Side-chain swaps in a nanobody directed at an actinomycete YCII-related protein

The surface covered by the binder consisted of two helices and the neighbouring strand and loop segments of a YCII-related domain-containing protein from Actinomycetes. It combined nonpolar leucine, valine and alanine side chains with several glutamates and aspartates. The binder was a nanobody (VHH) of 113 residues. All structures and outcomes reported here were predicted by modelling and, although plausible, were not verified by experiment.

Target sequence: MSHFAVELVYGPDRARLEEVRPAHREYAKRLAEEGVLLAGGPWADDSGAMLVYSATDVDELRGVLDADPYTPAGVIEKVTIREWTPRTGQWL

Starting nanobody sequence: DVQLVESGGGLVQPGGSLRLSCAASESISKIPFLAWYRQGPGEQRELVAVILSRGYTLYADSVKGRFTISRDNAKNMVYLLMSNLRPEDTAVYYCNRLGRKPWGQGTQVTVSS

This is the structural model for those sequences.
């Protein structure tokens, strides 16, 4: 299993974002229950989010992101993915 | 690697129902994501439904309320029950581990009067 840091930048359609957010949060909850989403949440200014995933590889992760309700809703302007090695932290 | 083989497609009238099956070569009980995709003529492959190992399901808006994904871990099977079929549901349907290559051959569903 590999770990990935993902940053989302939200697009300009705030109304659509708020409309889809409950579905996105349900998906995130279920991913957490599966051990796929380790942590996640929006930035303080709500301009985007930071999330940490566990997946076998980047191809599986892209499939997970593609299924996120935010993605087909078109509310994500940019996705950045970086593979990450958790070393130190209270959450580890 | 797990091989996934689709079956159960066919010709069906609008408003009809069809159940697709996906047989896995190995145990699916610990596979976190299983999904159905479809690809219509001249179109891109699109996600139709996802089922997680603990039973959570997610559907494309175009099929919500009409399609039901399920899994039978004891039989290593994934199903897609399609109801109230429409001509726009005509496609090759694929079972997959959430976009992982390689894709199977799929099973053709044709909805025509």
């Amino acid at each position: 299993m590999s770990h990935f840091a993902v940053e989302l930048v939200y697009g300009p359609d705030r109304a659509r974002l708020e409309e889809v957010r409950p579905a996105h949060r349900e998906y995130a909850k279920r991913l957490a229950e599966e051990g796929v989403l380790l942590a996640g949440g929006p930035w303080a200014d709500d301009s985007g989010a930071m999330l940490v995933y566990s997946a076998t590889d980047v191809d599986e992760l892209r499939g997970v992101l593609d299924a996120d309700p935010y993605t087909p809703a078109g509310v994500i302007e940019k996705v950045t993915i970086r593979e990450w090695t958790p070393r130190t932290g209270q959450w580890l | 690697d797990v091989q996934l083989v689709e079956s159960g497609g066919g010709l069906v009238q609008p408003g009809g129902s069809l159940r697709l099956s996906c047989a896995a070569s190995e145990s699916i009980s610990k596979i976190p994501f299983l999904a159905w995709y479809r690809q219509g003529p001249g179109e891109q492959r699109e996600l139709v439904a996802v089922i997680l190992s603990r039973g959570y399901t997610l559907y494309a808006d175009s099929v919500k309320g009409r399609f039901t994904i399920s899994r039978d871990n004891a039989k290593n099977m994934v199903y897609l029950l399609m109801s109230n079929l429409r001509p726009e549901d005509t496609a090759v349907y694929y079972c997959n581990r959430l976009g992982r290559k390689p894709w199977g051959q799929g099973t053709q569903v044709t909805v025509s009067s």

Residues were numbered sequentially along each chain, without an antibody numbering scheme. At the start, the binder's CDR2 loop lay along the target helix running from Glu26 to Glu34. Binder Phe33, in CDR1, rested on target Leu31, Val36 and Val64, and framework Leu47 met target Ala67. In CDR3, Leu98 covered target Gly63 and Val64, while Arg100 reached target Thr56 and Asp57. Each round altered the parent sequence, meaning the best binder so far, and was compared with it.

Round 1 introduced p.Pro32Arg in CDR1, and predicted affinity increased. Proline had only grazed target Glu34, whereas arginine lay against target Val36, hydrogen-bonded to the backbone of Ser54 and formed a salt bridge with Glu60. Binder Phe33 also gained contact with target Glu60, although binder Arg100 lost its hydrogen bond to target Thr56. A long cationic side chain suited these acidic surroundings, but relief from proline's backbone constraints could also have explained the gain. The swap was carried forward.

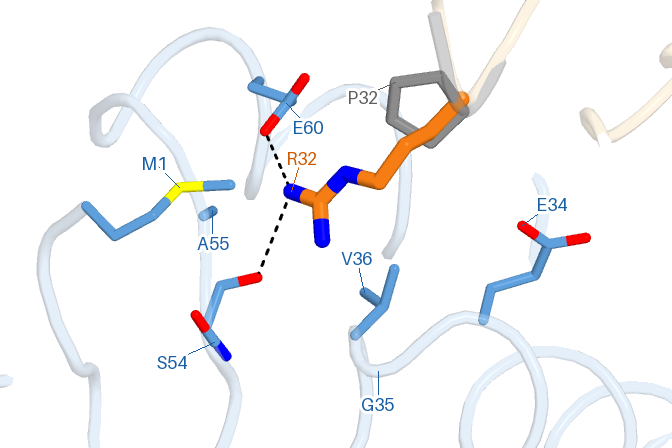
The p.Pro32Arg swap, with the old side chain in gray, the new one in orange and target residues, including Val36, Ser54 and Glu60, in blue. Throughout, dashed lines are the polar contacts of just the one model drawn; the text counts only contacts that most of the models share.

In round 2, p.Arg100Ser in CDR3 left the modelled interaction about as strong as before. Arginine had formed a salt bridge with target Asp57, and the short serine found no lasting partner. That ion pair apparently contributed little in this background, as can happen when water competes for surface charges. The parent sequence kept Arg100.

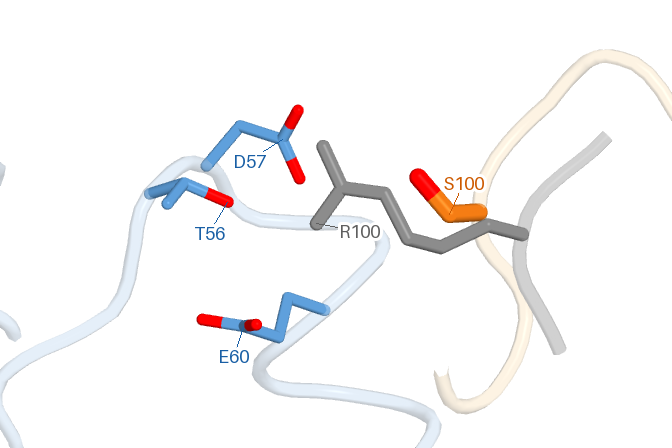
The p.Arg100Ser swap beside target Thr56, Asp57 and Glu60.

The round 3 variant, p.Leu52Met in CDR2, scored above the parent sequence. Leucine had touched target Arg30 and Glu34, and methionine kept those contacts while extending to Tyr27 and Leu31. Nearby, binder Arg54 gained packing against target Glu33, and binder Tyr56 lost contact with target Tyr27. The longer, unbranched methionine probably reached nonpolar surface on the helix that leucine could not. Met52 was retained.

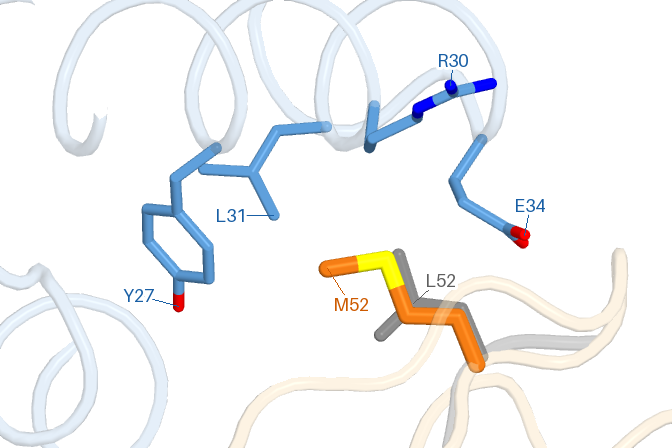
The p.Leu52Met swap with target Tyr27, Arg30, Leu31 and Glu34.

Round 4 combined p.Arg54Phe and p.Leu58Ala in CDR2, and predicted affinity decreased sharply. Binder Arg54 had packed against and hydrogen-bonded to target Glu33 and Glu34, while binder Leu58 had rested on target Tyr27 and Ala67. The variant could not be placed reliably on the target, so its contacts were unknown. Losing a polar side chain beside the glutamates or losing nonpolar bulk at position 58 could each have been responsible. Neither swap was kept.

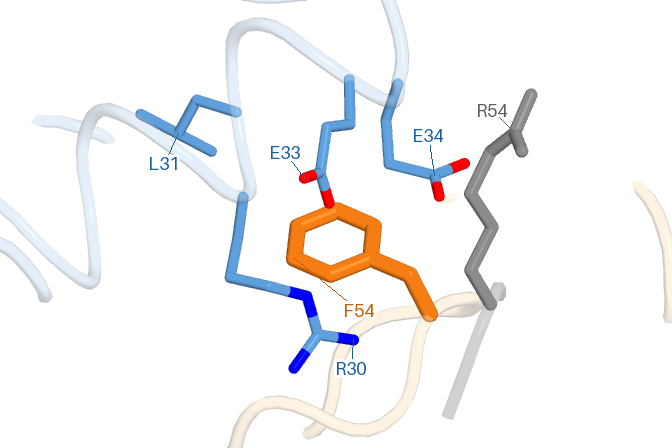
The p.Arg54Phe swap near target Arg30, Leu31, Glu33 and Glu34.

With p.Leu98Phe in CDR3, in round 5, the modelled interaction became weaker. Phenylalanine preserved leucine's contacts with target Gly63 and Val64 and added Ala67, so the contacts alone did not explain the decline. A rigid ring may have fitted this close approach to the helix less well than an aliphatic side chain. Leucine stayed in the parent sequence.

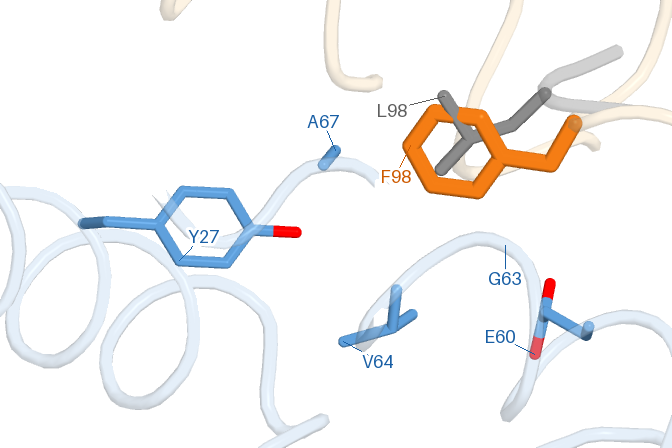
The p.Leu98Phe swap with target residues including Gly63, Val64 and Ala67.

Round 6 tested p.Arg54Tyr alone, and the variant scored far below the parent sequence. Tyrosine still leaned on target Glu34, but lacked arginine's packing against Glu33, its hydrogen bond to the Glu33 backbone and its backbone hydrogen bond to Glu34. Adjacent binder Ser53 also lost its backbone hydrogen bond to target Glu34. The ring seemed to disturb the polar network of the loop beyond its own position, and the swap was dropped.

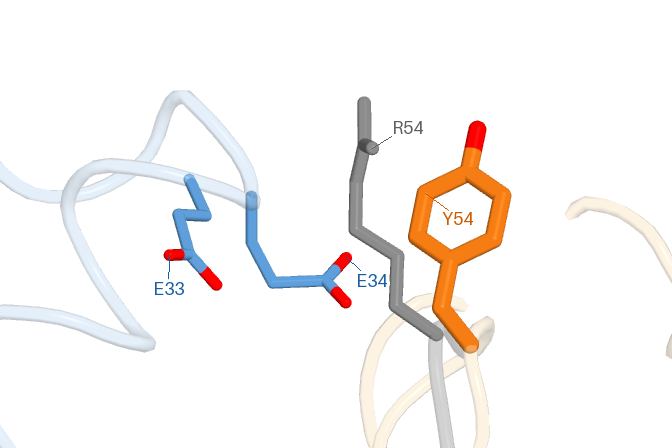
The p.Arg54Tyr swap beside target Glu33 and Glu34.

In round 7, p.Phe33Tyr in CDR1 and p.Leu58Tyr in CDR2 together made the modelled interaction much weaker. Binder Phe33 had contacted target Leu31, Val36, Glu60 and Val64, and binder Leu58 had contacted target Tyr27 and Ala67. No dependable arrangement of the complex emerged for the variant. A hydroxyl in mostly nonpolar surroundings at position 33 and crowding at position 58 were both plausible causes, but could not be separated. The parent sequence was unchanged.

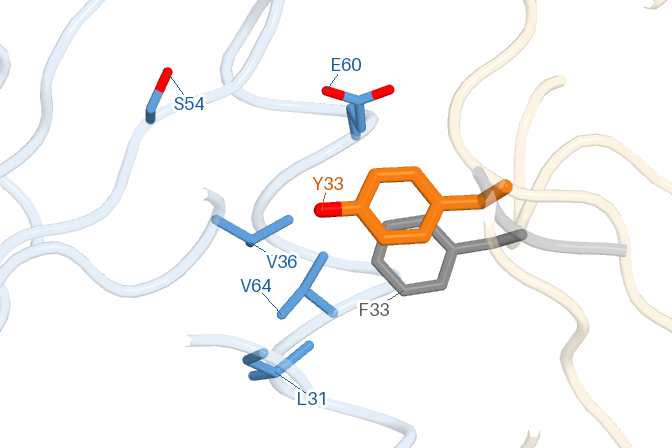
The p.Phe33Tyr swap among target Leu31, Val36, Ser54, Glu60 and Val64.

Round 8 made the single swap p.Phe33Gln, which decreased predicted affinity. Glutamine only brushed target Leu31, Val36, Glu60 and Val64, against which phenylalanine had packed. A new hydrogen bond from binder Arg32 to the backbone of target Gly35 did not make up the difference. The polar amide was probably a poor match for this largely hydrophobic patch, and it was not retained.

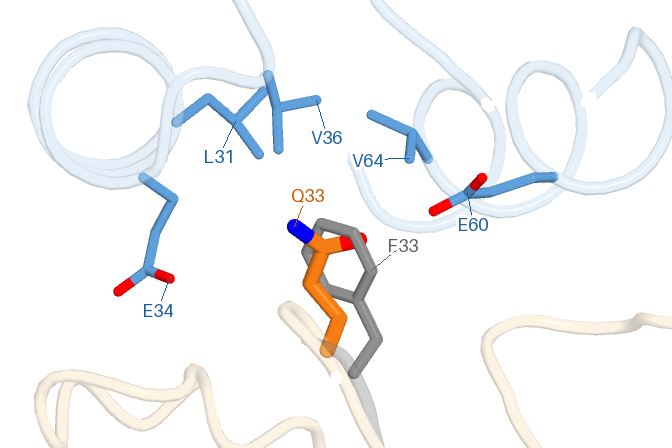
The p.Phe33Gln swap with target Leu31, Glu34, Val36, Glu60 and Val64.

The CDR2 swap p.Ser53Phe, in round 9, scored far below the parent sequence. Serine had hydrogen-bonded to target Glu34 through both its backbone and its side chain, whereas phenylalanine hardly reached that residue. Packing was also lost between binder Arg54 and target Glu33 and between binder Tyr56 and target Glu26, although binder Arg32 gained contact with target Met1. The result suggested that the glutamate needed a hydrogen-bond donor here. The swap was discarded.

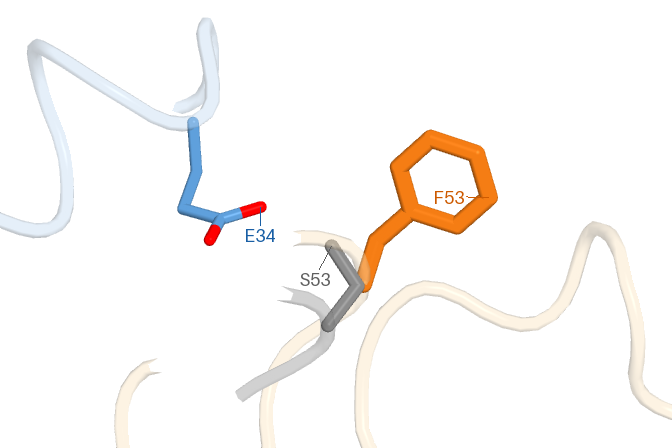
The p.Ser53Phe swap next to target Glu34.

Round 10 paired p.Ser53Arg in CDR2 with p.Leu98Ile in CDR3, and predicted affinity increased greatly. Arginine preserved the backbone hydrogen bond to target Glu34 and replaced serine's side-chain hydrogen bond with a salt bridge. Isoleucine covered target Gly63 and Val64, as leucine had. Elsewhere, binder Arg32 gained packing against target Met1, and binder Arg100 against target Thr56 and Asp59. Charge pairing, a better fit of the β-branched isoleucine, or both may have helped, since neither swap was tested alone. Both entered the parent sequence.

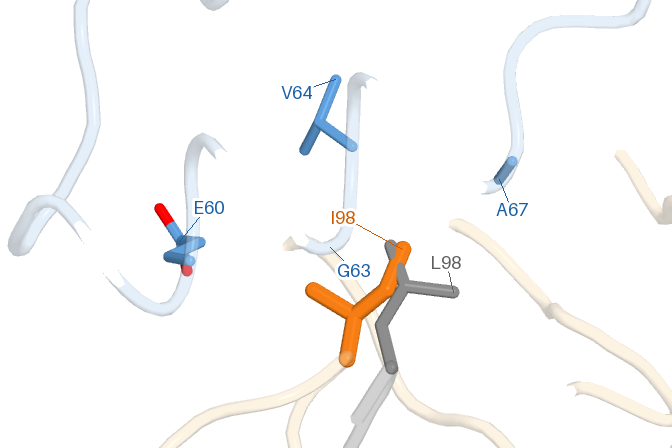
The p.Leu98Ile swap with target Glu60, Gly63, Val64 and Ala67.

In round 11, p.Met52Leu restored the original residue, and the modelled interaction became much weaker. Leucine again touched target Arg30 and Glu34 without reaching Tyr27 or Leu31. Binder Tyr56 regained target Tyr27, but binder Phe33 lost target Glu60 and binder Arg100 lost target Asp59. This agreed with round 3 and supported the inference that methionine's reach mattered. Met52 remained.

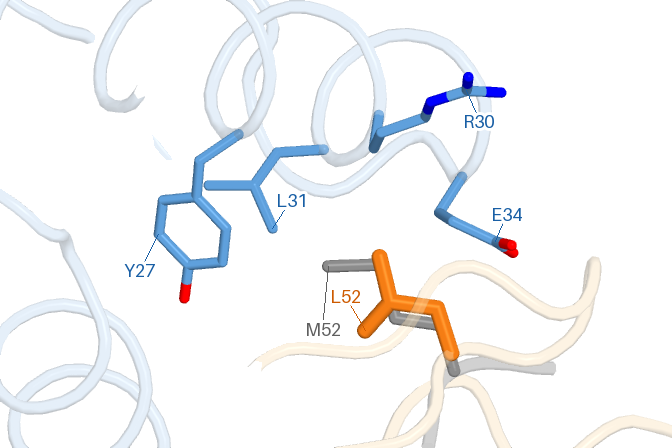
The p.Met52Leu swap facing target Tyr27, Arg30, Leu31 and Glu34.

Round 12 brought p.Tyr56Leu in CDR2 and a large decrease in predicted affinity. Tyrosine had lain against target Glu26 and Arg30, and the model gave no trustworthy placement for the leucine variant. The broad ring may have offered those long side chains a surface that leucine could not supply, although no new contacts were available to check this. Tyr56 was kept.

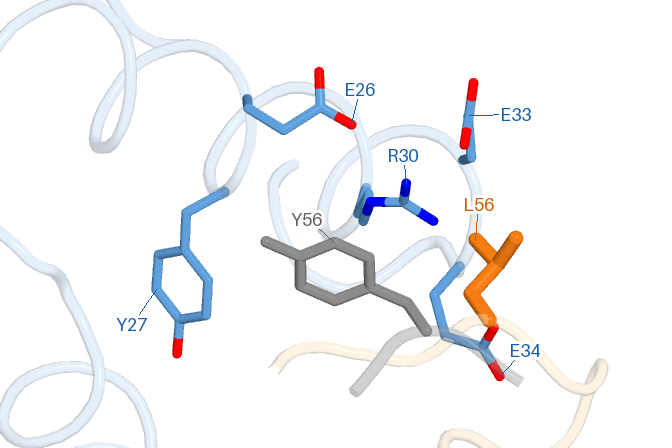
The p.Tyr56Leu swap with target residues including Glu26, Tyr27 and Arg30.

The round 13 variant, p.Arg32Thr, scored about level with the parent sequence. Threonine packed against target Glu34 and gave up arginine's contacts with target Met1, Val36, Ser54 and Glu60, including the salt bridge. Binder Arg53 also lost its backbone hydrogen bond to target Glu34. These losses did not show in the outcome, which suggested that the gain in round 1 might have owed more to removing proline than to adding charge. Arg32 stayed in place.

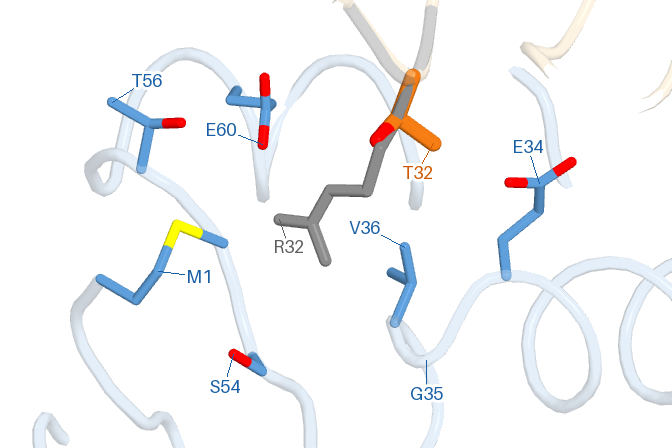
The p.Arg32Thr swap with target residues including Met1, Glu34, Val36, Ser54 and Glu60.

In round 14, p.Ile98Arg made the modelled interaction far weaker. Arginine left target Gly63 and Val64, where isoleucine had sat, and turned to form a salt bridge with Glu60. Binder Phe33 simultaneously lost its packing against target Leu31, Val36 and Glu60. The new ion pair apparently could not repay the disruption of the nonpolar centre of the interface, and Ile98 was retained.

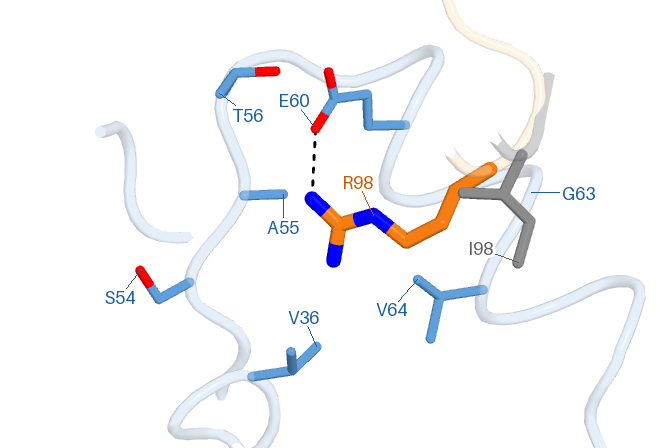
The p.Ile98Arg swap with target residues including Val36, Glu60, Gly63 and Val64.

Round 15 tested p.Arg100Gln, and predicted affinity decreased. Arginine had packed along target Thr56, Asp57, Asp59 and Glu60 and formed a salt bridge with Asp57. Glutamine held no persistent contact, and binder Ile98 lost touch with target Val64. Serine had been tolerated here in round 2, so arginine may have become more valuable once its contacts broadened in round 10, although the two replacements also differed. The parent sequence kept Arg100.

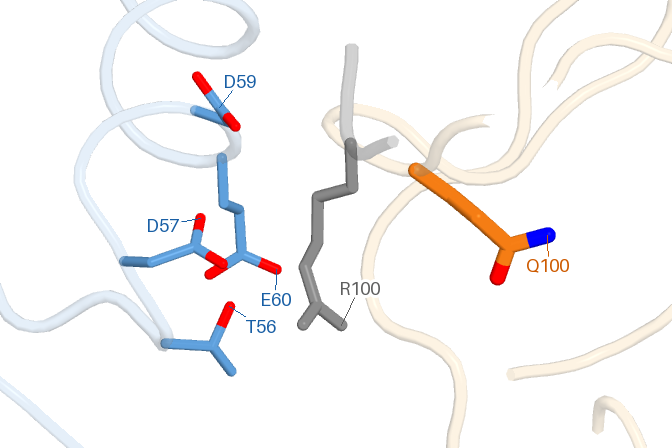
The p.Arg100Gln swap beside target Thr56, Asp57, Asp59 and Glu60.

With p.Phe33Val, the round 16 variant scored above the parent sequence. Valine only skimmed target Val36, whereas phenylalanine had packed against Leu31, Val36, Glu60 and Val64, so the local contacts did not account for the gain. Elsewhere, binder Arg32 gained target Glu34, and binder Lys101 replaced Arg100 against target Asp59. A small nonpolar residue may have let the surrounding loops settle without the polarity that glutamine had introduced. Val33 was carried forward.

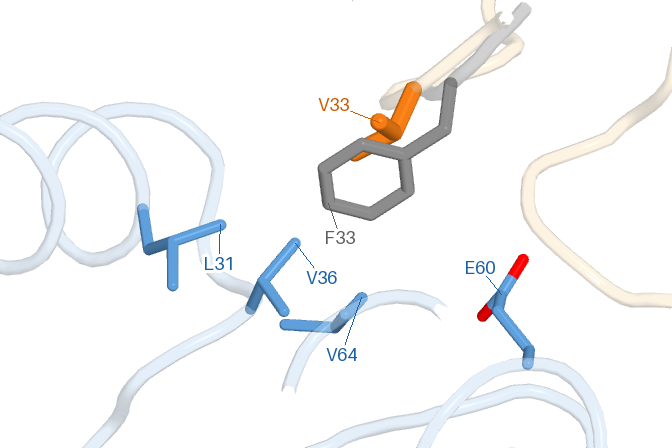
The p.Phe33Val swap with target Leu31, Val36, Glu60 and Val64.

In round 17, p.Arg54Gln left predicted affinity essentially unchanged. Glutamine kept the hydrogen bond to the backbone of target Glu33, along with the packing and backbone hydrogen bond at Glu34, but no longer packed against Glu33. Binder Arg53 gained a hydrogen bond to the target Glu34 backbone. Set beside the tyrosine result, this implied that flexible hydrogen bonding mattered more than charge at position 54. The parent sequence retained Arg54.

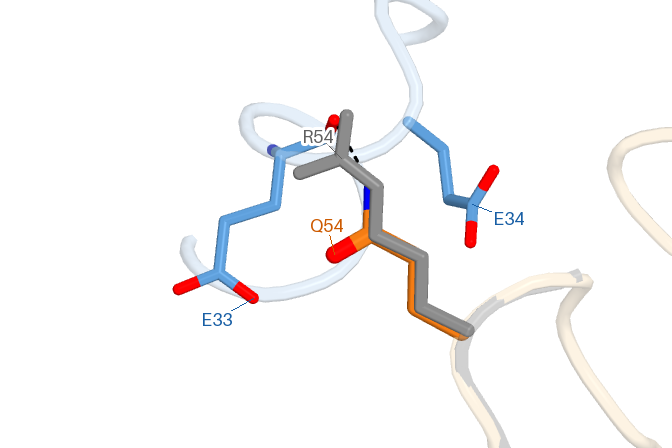
The p.Arg54Gln swap beside target Glu33 and Glu34.

The best design overall came from round 16 and carried p.Pro32Arg, p.Phe33Val, p.Leu52Met, p.Ser53Arg and p.Leu98Ile. It scored far above the starting nanobody, and its interface was predicted with confidence.

Final nanobody sequence: DVQLVESGGGLVQPGGSLRLSCAASESISKIRVLAWYRQGPGEQRELVAVIMRRGYTLYADSVKGRFTISRDNAKNMVYLLMSNLRPEDTAVYYCNRIGRKPWGQGTQVTVSS

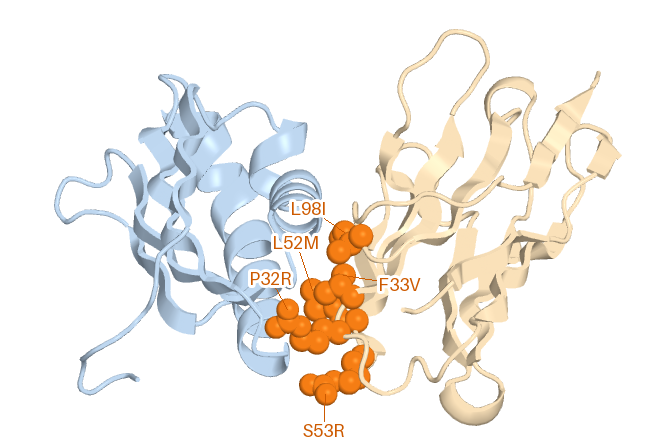
The whole final complex, with the target in pale blue, the binder in pale orange and the side chains that differ from the start as orange spheres.

Taken together, the predictions favored a binder anchored by CDR2 on the target helix ending at Glu34. In that loop they favored methionine at position 52 to reach target Tyr27 and Leu31, hydrogen-bond donors at 53 and 54 to engage target Glu33 and Glu34, and tyrosine over leucine at 56. Arginine at 53 was favored in combination with Ile98, while either arginine or glutamine served at 54. Binder Leu47 and Leu58 supplied nonpolar contacts around target Ala67, but their individual importance was not tested.

Outside CDR2, the predictions favored a small nonpolar residue at binder position 33, an aliphatic one at 98 over target Gly63 and Val64, and arginine or threonine in place of proline at 32. In the later background they also favored arginine at 100 beside target Asp57. They disfavored aromatic rings at binder positions 53, 54 and 98, a polar amide at 33, and a salt bridge at 98 gained at the expense of nonpolar packing.